Design review of a minibinder against a Companilactobacillus bacteriocin immunity protein

The binder covers a mostly helical surface of a bacteriocin immunity protein from Companilactobacillus, where aromatic and aliphatic side chains lie among charged ones. The 88-residue binder meets it mainly through helix 1, with helices 2 and 3 at the edges.

Target sequence: MKTNQEKVDEMMNQLSTAFSDPEVKKYSELKDLIFKAATELEKNGNVDLVSSRLSKKMTIYYLSHKKEFPRAAVDLFNQISQRRMKYDSTALAAIMLPVVF

Starting binder: SKEKLEKVLMRLRFLIIMARMFLSDIARSNENGDGDEEEREEDEMLAKMVLERLKEIFEENGSDDEIFKELKDQFKQFEKIKKKLMNQ

A model of the two together, with the target as the first chain:
Amino acid sequence: MKTNQEKVDEMMNQLSTAFSDPEVKKYSELKDLIFKAATELEKNGNVDLVSSRLSKKMTIYYLSHKKEFPRAAVDLFNQISQRRMKYDSTALAAIMLPVVF
Amino acid sequence: SKEKLEKVLMRLRFLIIMARMFLSDIARSNENGDGDEEEREEDEMLAKMVLERLKEIFEENGSDDEIFKELKDQFKQFEKIKKKLMNQ
Repeated sequence: MKTNQEKVDEMMNQLSTAFSDPEVKKYSELKDLIFKAATELEKNGNVDLVSSRLSKKMTIYYLSHKKEFPRAAVDLFNQISQRRMKYDSTALAAIMLPVVF
Repeated sequence: SKEKLEKVLMRLRFLIIMARMFLSDIARSNENGDGDEEEREEDEMLAKMVLERLKEIFEENGSDDEIFKELKDQFKQFEKIKKKLMNQ
């Protein structure tokens, strides 16, 4: 079981990796979202809250601009979205099936 | 072209991941019965928006259904799950 600081360090590494990616820097608004998430995480240490806020902002950005995300941004989204994927009900069983690539 | 098709498939897969995340959050909120109502409403809105975008892409690209079949099946399952979770 990871400590909160270990979770914060892990998420900070994920944000830094995406922020530093050459293809991500071509998308200034996406860089800004990632930078602001890292700033927020540094201030409050709340991985779950920052992950939820960032994933929602990335979703809204993606849907509003109809832009392709670079692979590093897709990877970041997947990393921050892996929270609560446990099966808890019959309805969740269908959701927990893996996406085929 | 082949590159255009692969781009559409990647877009569909990403939207499926988004839908999965928001529907999972809603399902967890329903089981706990104590979630933040504003957060739940936002999750419902985003799930609806993502699923609508999926529907639009499938309608724009429906002539190649065999390639999209697995993703369409997942989309149809998510629509059923959305209806159950937000029915009401």

All structures and effects described here are model predictions, untested by experiment. Each round mutates the baseline, the best design so far. Mutations always refer to the binder, and target residues are labelled as such.

Round 1 makes E39N, L46P and R53Q in helix 2, and my read is probably no real difference in predicted affinity. L46 rests against target K56 and I60, whereas proline only grazes I60 and L63. Q53 loosens contact with target L63 but removes a positive charge near K66, and N39 makes no lasting contact. The binder repositions, so losses and gains may cancel. The starting design remains the baseline.

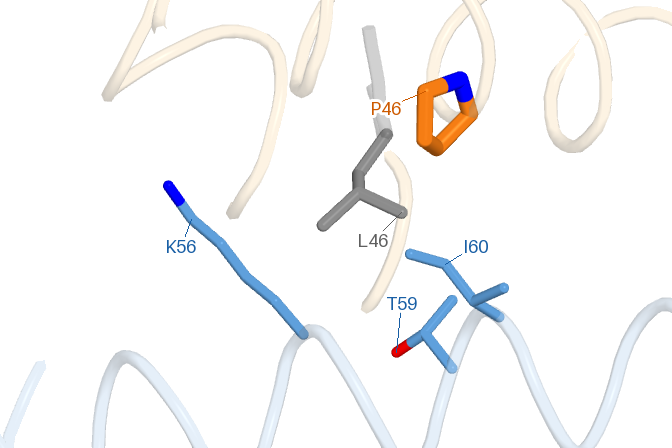
L46P beside target K56, T59 and I60, with the old side chain gray, the new one orange and target residues blue. Here and below, any dashes link polar atoms that lie close in one sampled model; the description keeps to bonds found in a majority of the models.

Round 2 sets F22Y with R53E against the baseline, and predicted binding is superior. In helix 1, Y22 keeps phenylalanine's contacts with target K56 and T59 and adds hydrogen bonds to T59 and the S55 backbone. E53 still touches target L63, without arginine's like charge beside K66. Either could explain the gain, and both carry forward.

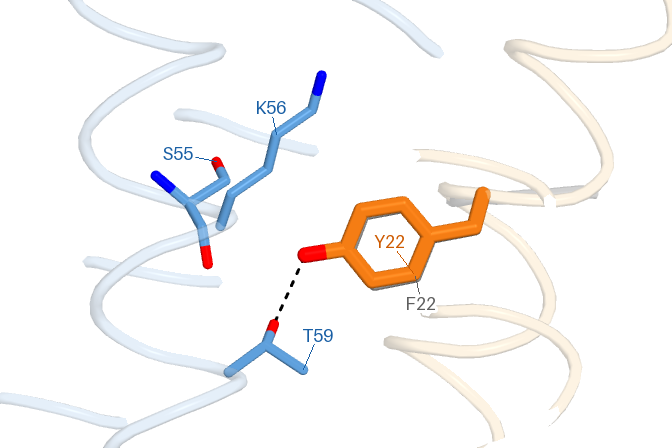
F22Y with target S55, K56 and T59.

In round 3, the binder bearing R11Y, D34E and D43P is predicted to stick better than the baseline. In helix 1, R11 only brushes the target, while Y11 lies against target Y62 and hydrogen-bonds to the F69 backbone. Loop position 34 stays unengaged, and P43 gives up a salt bridge to target K56. The tyrosine is a plausible contributor, though not isolated here. All three join the baseline.

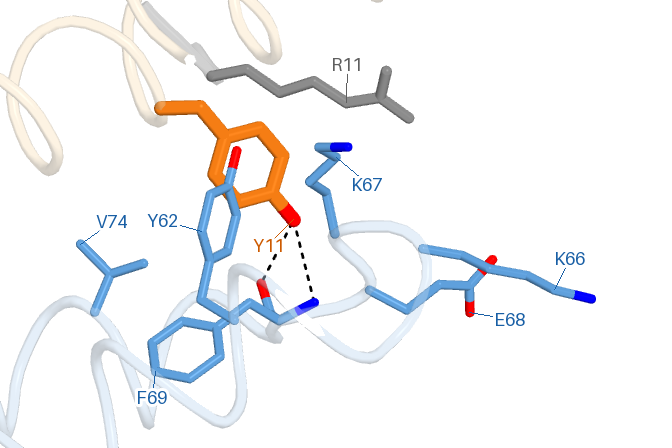
R11Y with target Y62, K66, K67, E68, F69 and V74.

Where round 4 makes A27K, predicted affinity drops steeply. A27, in helix 1, just reaches target I95, and the lysine variant has no reliably modelled placement. A long, charged side chain may fit poorly beside this hydrophobic spot. Alanine stays.

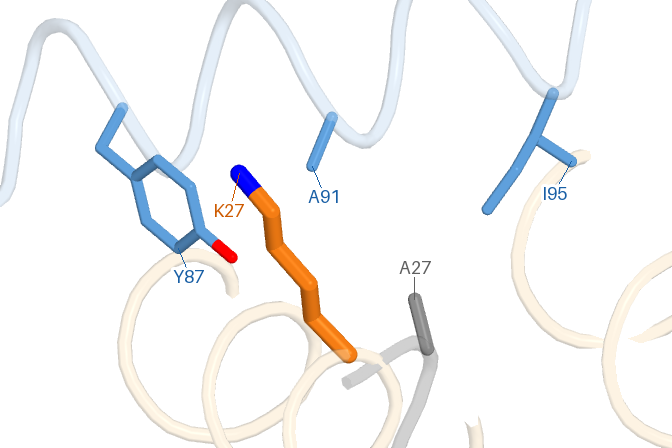
A27K laid onto the earlier design's pose, near target Y87, A91 and I95.

Round 5's variant, M21F, shows a large loss in computed affinity. M21, in helix 1, lies among target S55, F77, S81 and R84, and its backbone hydrogen-bonds to R84. Phenylalanine loses that bond and the F77 contact, suggesting that a flexible chain fits where a rigid ring does not. M21 is kept.

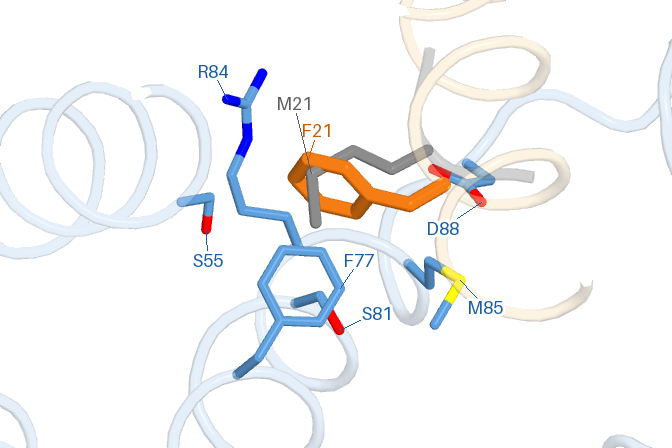
M21F with target S55, F77, S81, R84, M85 and D88.

In round 6, the binder with F14D is expected to bind far less avidly than the baseline. F14, in helix 1, fills a hydrophobic pocket of target Y62, F69, V74 and F77. Aspartate hydrogen-bonds to Y62 but leaves the rest, and the binder moves. A charge probably cannot replace that nonpolar burial, and it is discarded.

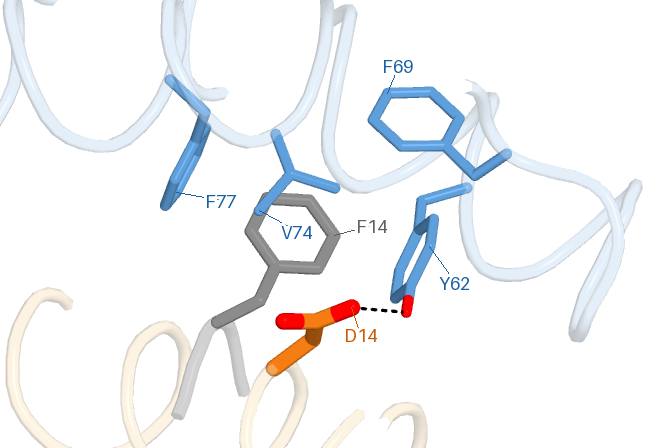
F14D with target Y62, F69, V74 and F77.

Round 7 pairs A27K with K80I, and my read is probably a large loss in predicted affinity. K27 finds no lasting partner, and I80, in helix 3, loses lysine's contact with target M96 as the binder shifts. Since A27K alone fares similarly, K80I cannot be judged. Neither is kept.

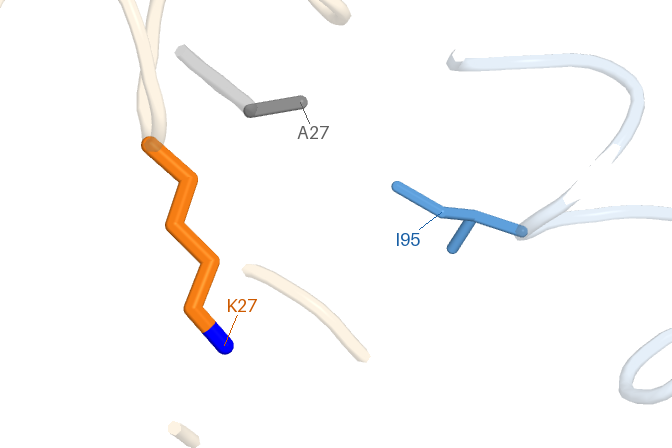
A27K beside target I95.

Round 8 compares E38R plus L85F with the baseline, and modelled binding is far inferior. Position 38, in helix 2, is unengaged before and after, and position 85, in helix 3, meets target I95 either way. Binder R20, M21 and Y22 lose interactions, but the contacts at the mutated sites do not explain why. The baseline stands.

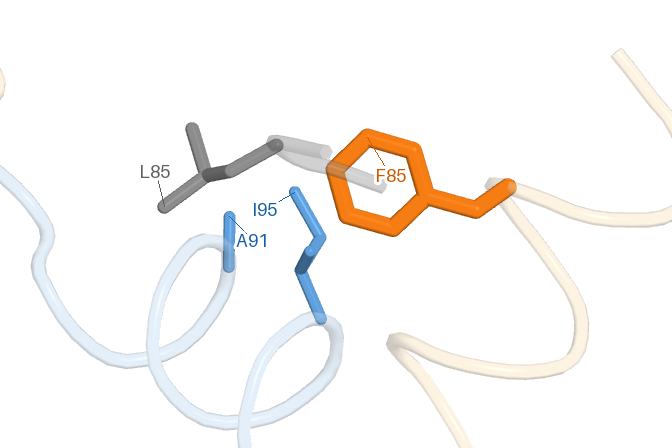
L85F near target A91 and I95, with the old binder laid onto the new pose.

In round 9, the binder bearing F14L is predicted to hold the target better than the baseline. Leucine touches the same target residues as phenylalanine: Y62, F69, V74 and F77. The contacts therefore leave the gain unexplained, though a smaller hydrophobe may settle more easily into the pocket. L14 enters the baseline.

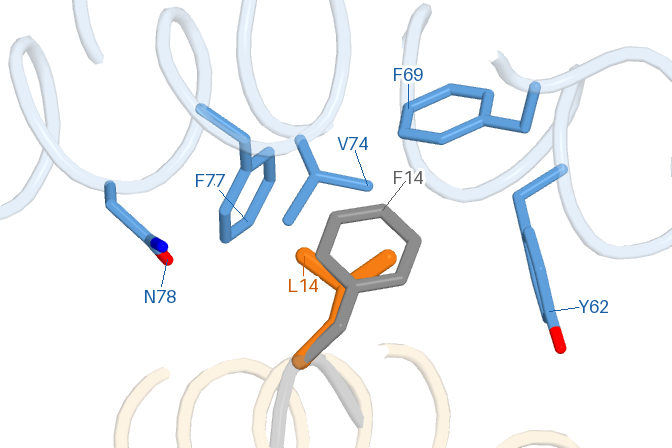
F14L with target Y62, F69, V74, F77 and N78.

With L15V in round 10, computed affinity falls sharply. L15, in helix 1, leans on target Y62, which the shorter valine no longer holds. The binder shifts, and its R20, L23 and S24 lose contacts around target D88 and L92. Leucine's reach seems to matter, and it stays.

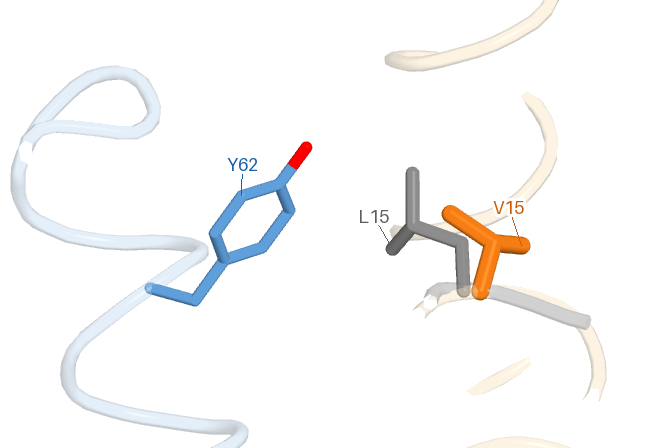
L15V beside target Y62.

Round 11's variant, Y22W with A27V, gives a large predicted loss in affinity. No dependable complex emerges. Tryptophan lacks the hydroxyl suited to target T59 and the S55 backbone, while valine adds bulk near target L92 and I95. Either could be responsible, and both are dropped.

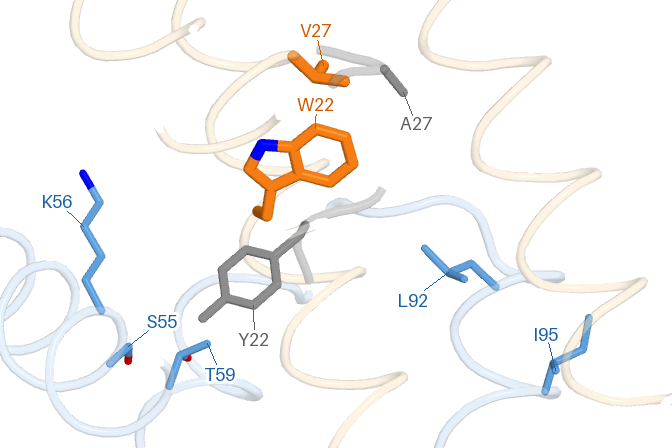
Y22W and A27V with target S55, K56, T59, L92 and I95.

In round 12, the binder with M18V, R28K and V50I should bind much less avidly, according to the model. Its placement is uncertain. In the baseline's helix 1, M18 spans target T59 and F77, and R28 touches Y87 and forms a salt bridge with D88. V50, in helix 2, only skims target T59 and L63. Shortening M18 may be costly, but the causes cannot be separated, and none carries forward.

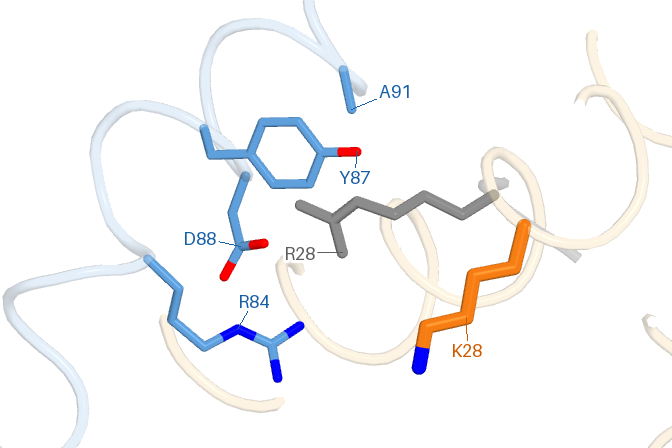
R28K laid onto the earlier design's pose, near target R84, Y87, D88 and A91.

Round 13 combines K7R, L14F and E53D, and I read the prediction as probably a large affinity loss. Position 7, in helix 1, loses a faint contact with target K67, and F14 meets the same pocket residues as leucine. Baseline E53 now forms a salt bridge with target K66; aspartate keeps it but loses the packing against L63 and K66. Undoing round 9 probably contributes, and the set is discarded.

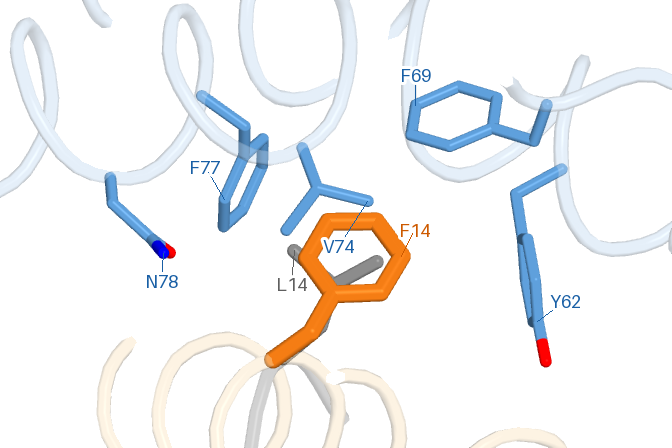
L14F with target Y62, F69, V74, F77 and N78.

Round 14 sets Y11Q against the baseline, and predicted binding is much weaker. Glutamine scarcely reaches target Y62 and loses the hydrogen bond to the F69 backbone, and the binder moves. This single change supports a real role for Y11, probably through both its ring and its hydroxyl. Tyrosine remains.

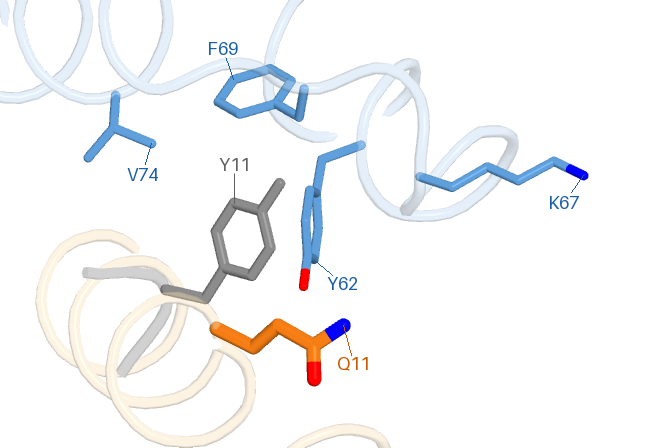
Y11Q with target Y62, K67, F69 and V74.

In round 15, the binder bearing E53F and K84A is predicted to stick far worse than the baseline. The model cannot place it reliably. Phenylalanine cannot pair with target K66 as glutamate does, and alanine removes most of the helix 3 side chain that lies against target I95. Their shares are unknown, and neither is adopted.

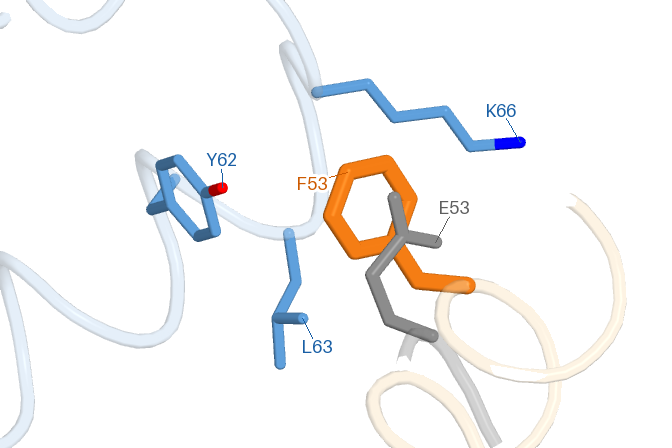
E53F with target Y62, L63 and K66.

Where round 16 makes L14F, L15A and E53R, expected affinity drops heavily. There is no trustworthy arrangement to inspect. The mutations restore the bulkier pocket residue, shorten the side chain facing target Y62 and return a positive charge beside target K66. All may contribute, and the baseline is unchanged.

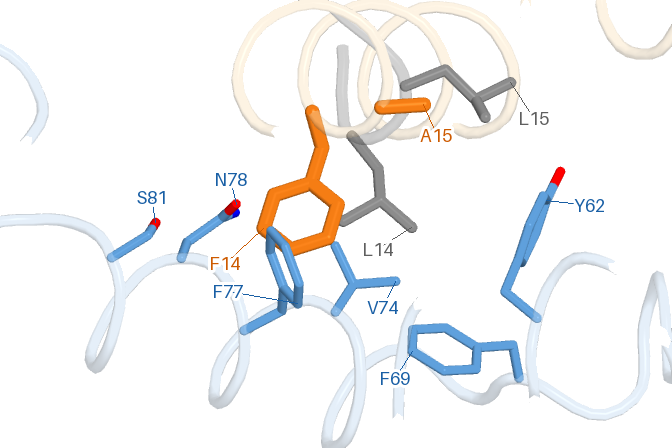
L14F and L15A laid onto the earlier design's pose, near target Y62, F69, V74, F77, N78 and S81.

Round 17's variant, L14I, shows a large loss in modelled affinity. It has no convincing placement on the target. Isoleucine matches leucine in size but branches next to the backbone, which may suit the pocket or the helix less well than leucine or phenylalanine. L14 is retained.

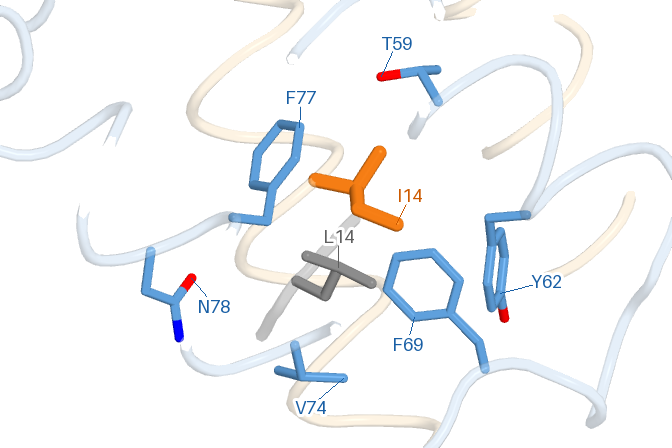
L14I laid onto the earlier design's pose, near target T59, Y62, F69, V74, F77 and N78.

In round 18, the binder with M10F is expected to bind far less avidly than the baseline. M10, in helix 1, lies along target R71 and V74, and the variant yields no dependable complex. A rigid ring may not follow that surface as methionine does, so M10 stays.

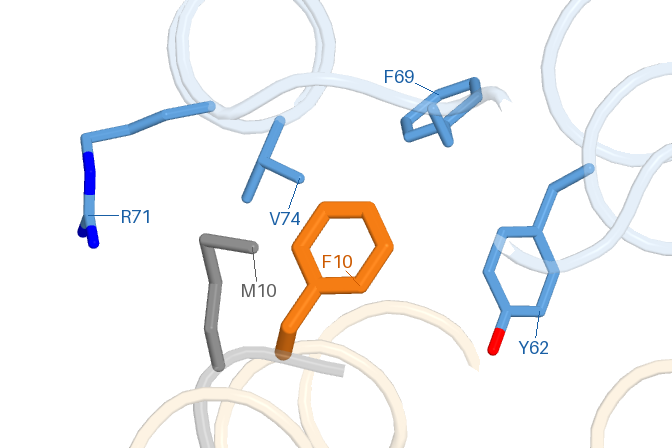
M10F laid onto the earlier design's pose, near target Y62, F69, R71 and V74.

The best design overall comes from round 9 and carries R11Y, F14L, F22Y, D34E, D43P and R53E. It is predicted to bind far better than the start, with a confidently modelled interface.

Final binder: SKEKLEKVLMYLRLLIIMARMYLSDIARSNENGEGDEEEREEPEMLAKMVLEELKEIFEENGSDDEIFKELKDQFKQFEKIKKKLMNQ

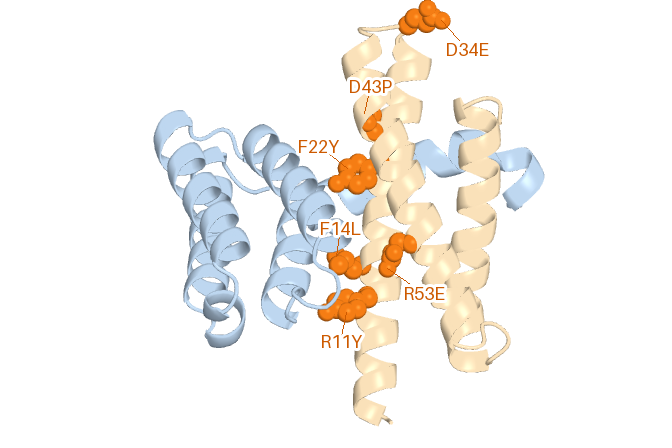
The final complex, with the target pale blue, the binder pale orange and side chains that differ from the start as orange spheres.

For this target, the predictions favor a closely fitted hydrophobic face on helix 1. Leucine at binder position 14 suits the pocket of target Y62, F69, V74 and F77, with Y11 and L15 against Y62 and flexible methionines at 10 and 21. Binder position 27 is best left small. Less certainly, because they were changed only in combination, the predictions favor M18 across target T59 and F77, Y22 bonding to target T59 and S55, R28 by target D88, and E53 beside target L63 and K66. Binder I81, K84 and L85 cover the patch of target L92, I95 and M96, though their individual worth is unresolved. The changes to avoid are aspartate or isoleucine at 14, valine at 15, glutamine at 11, phenylalanine at 10 or 21, and lysine at 27.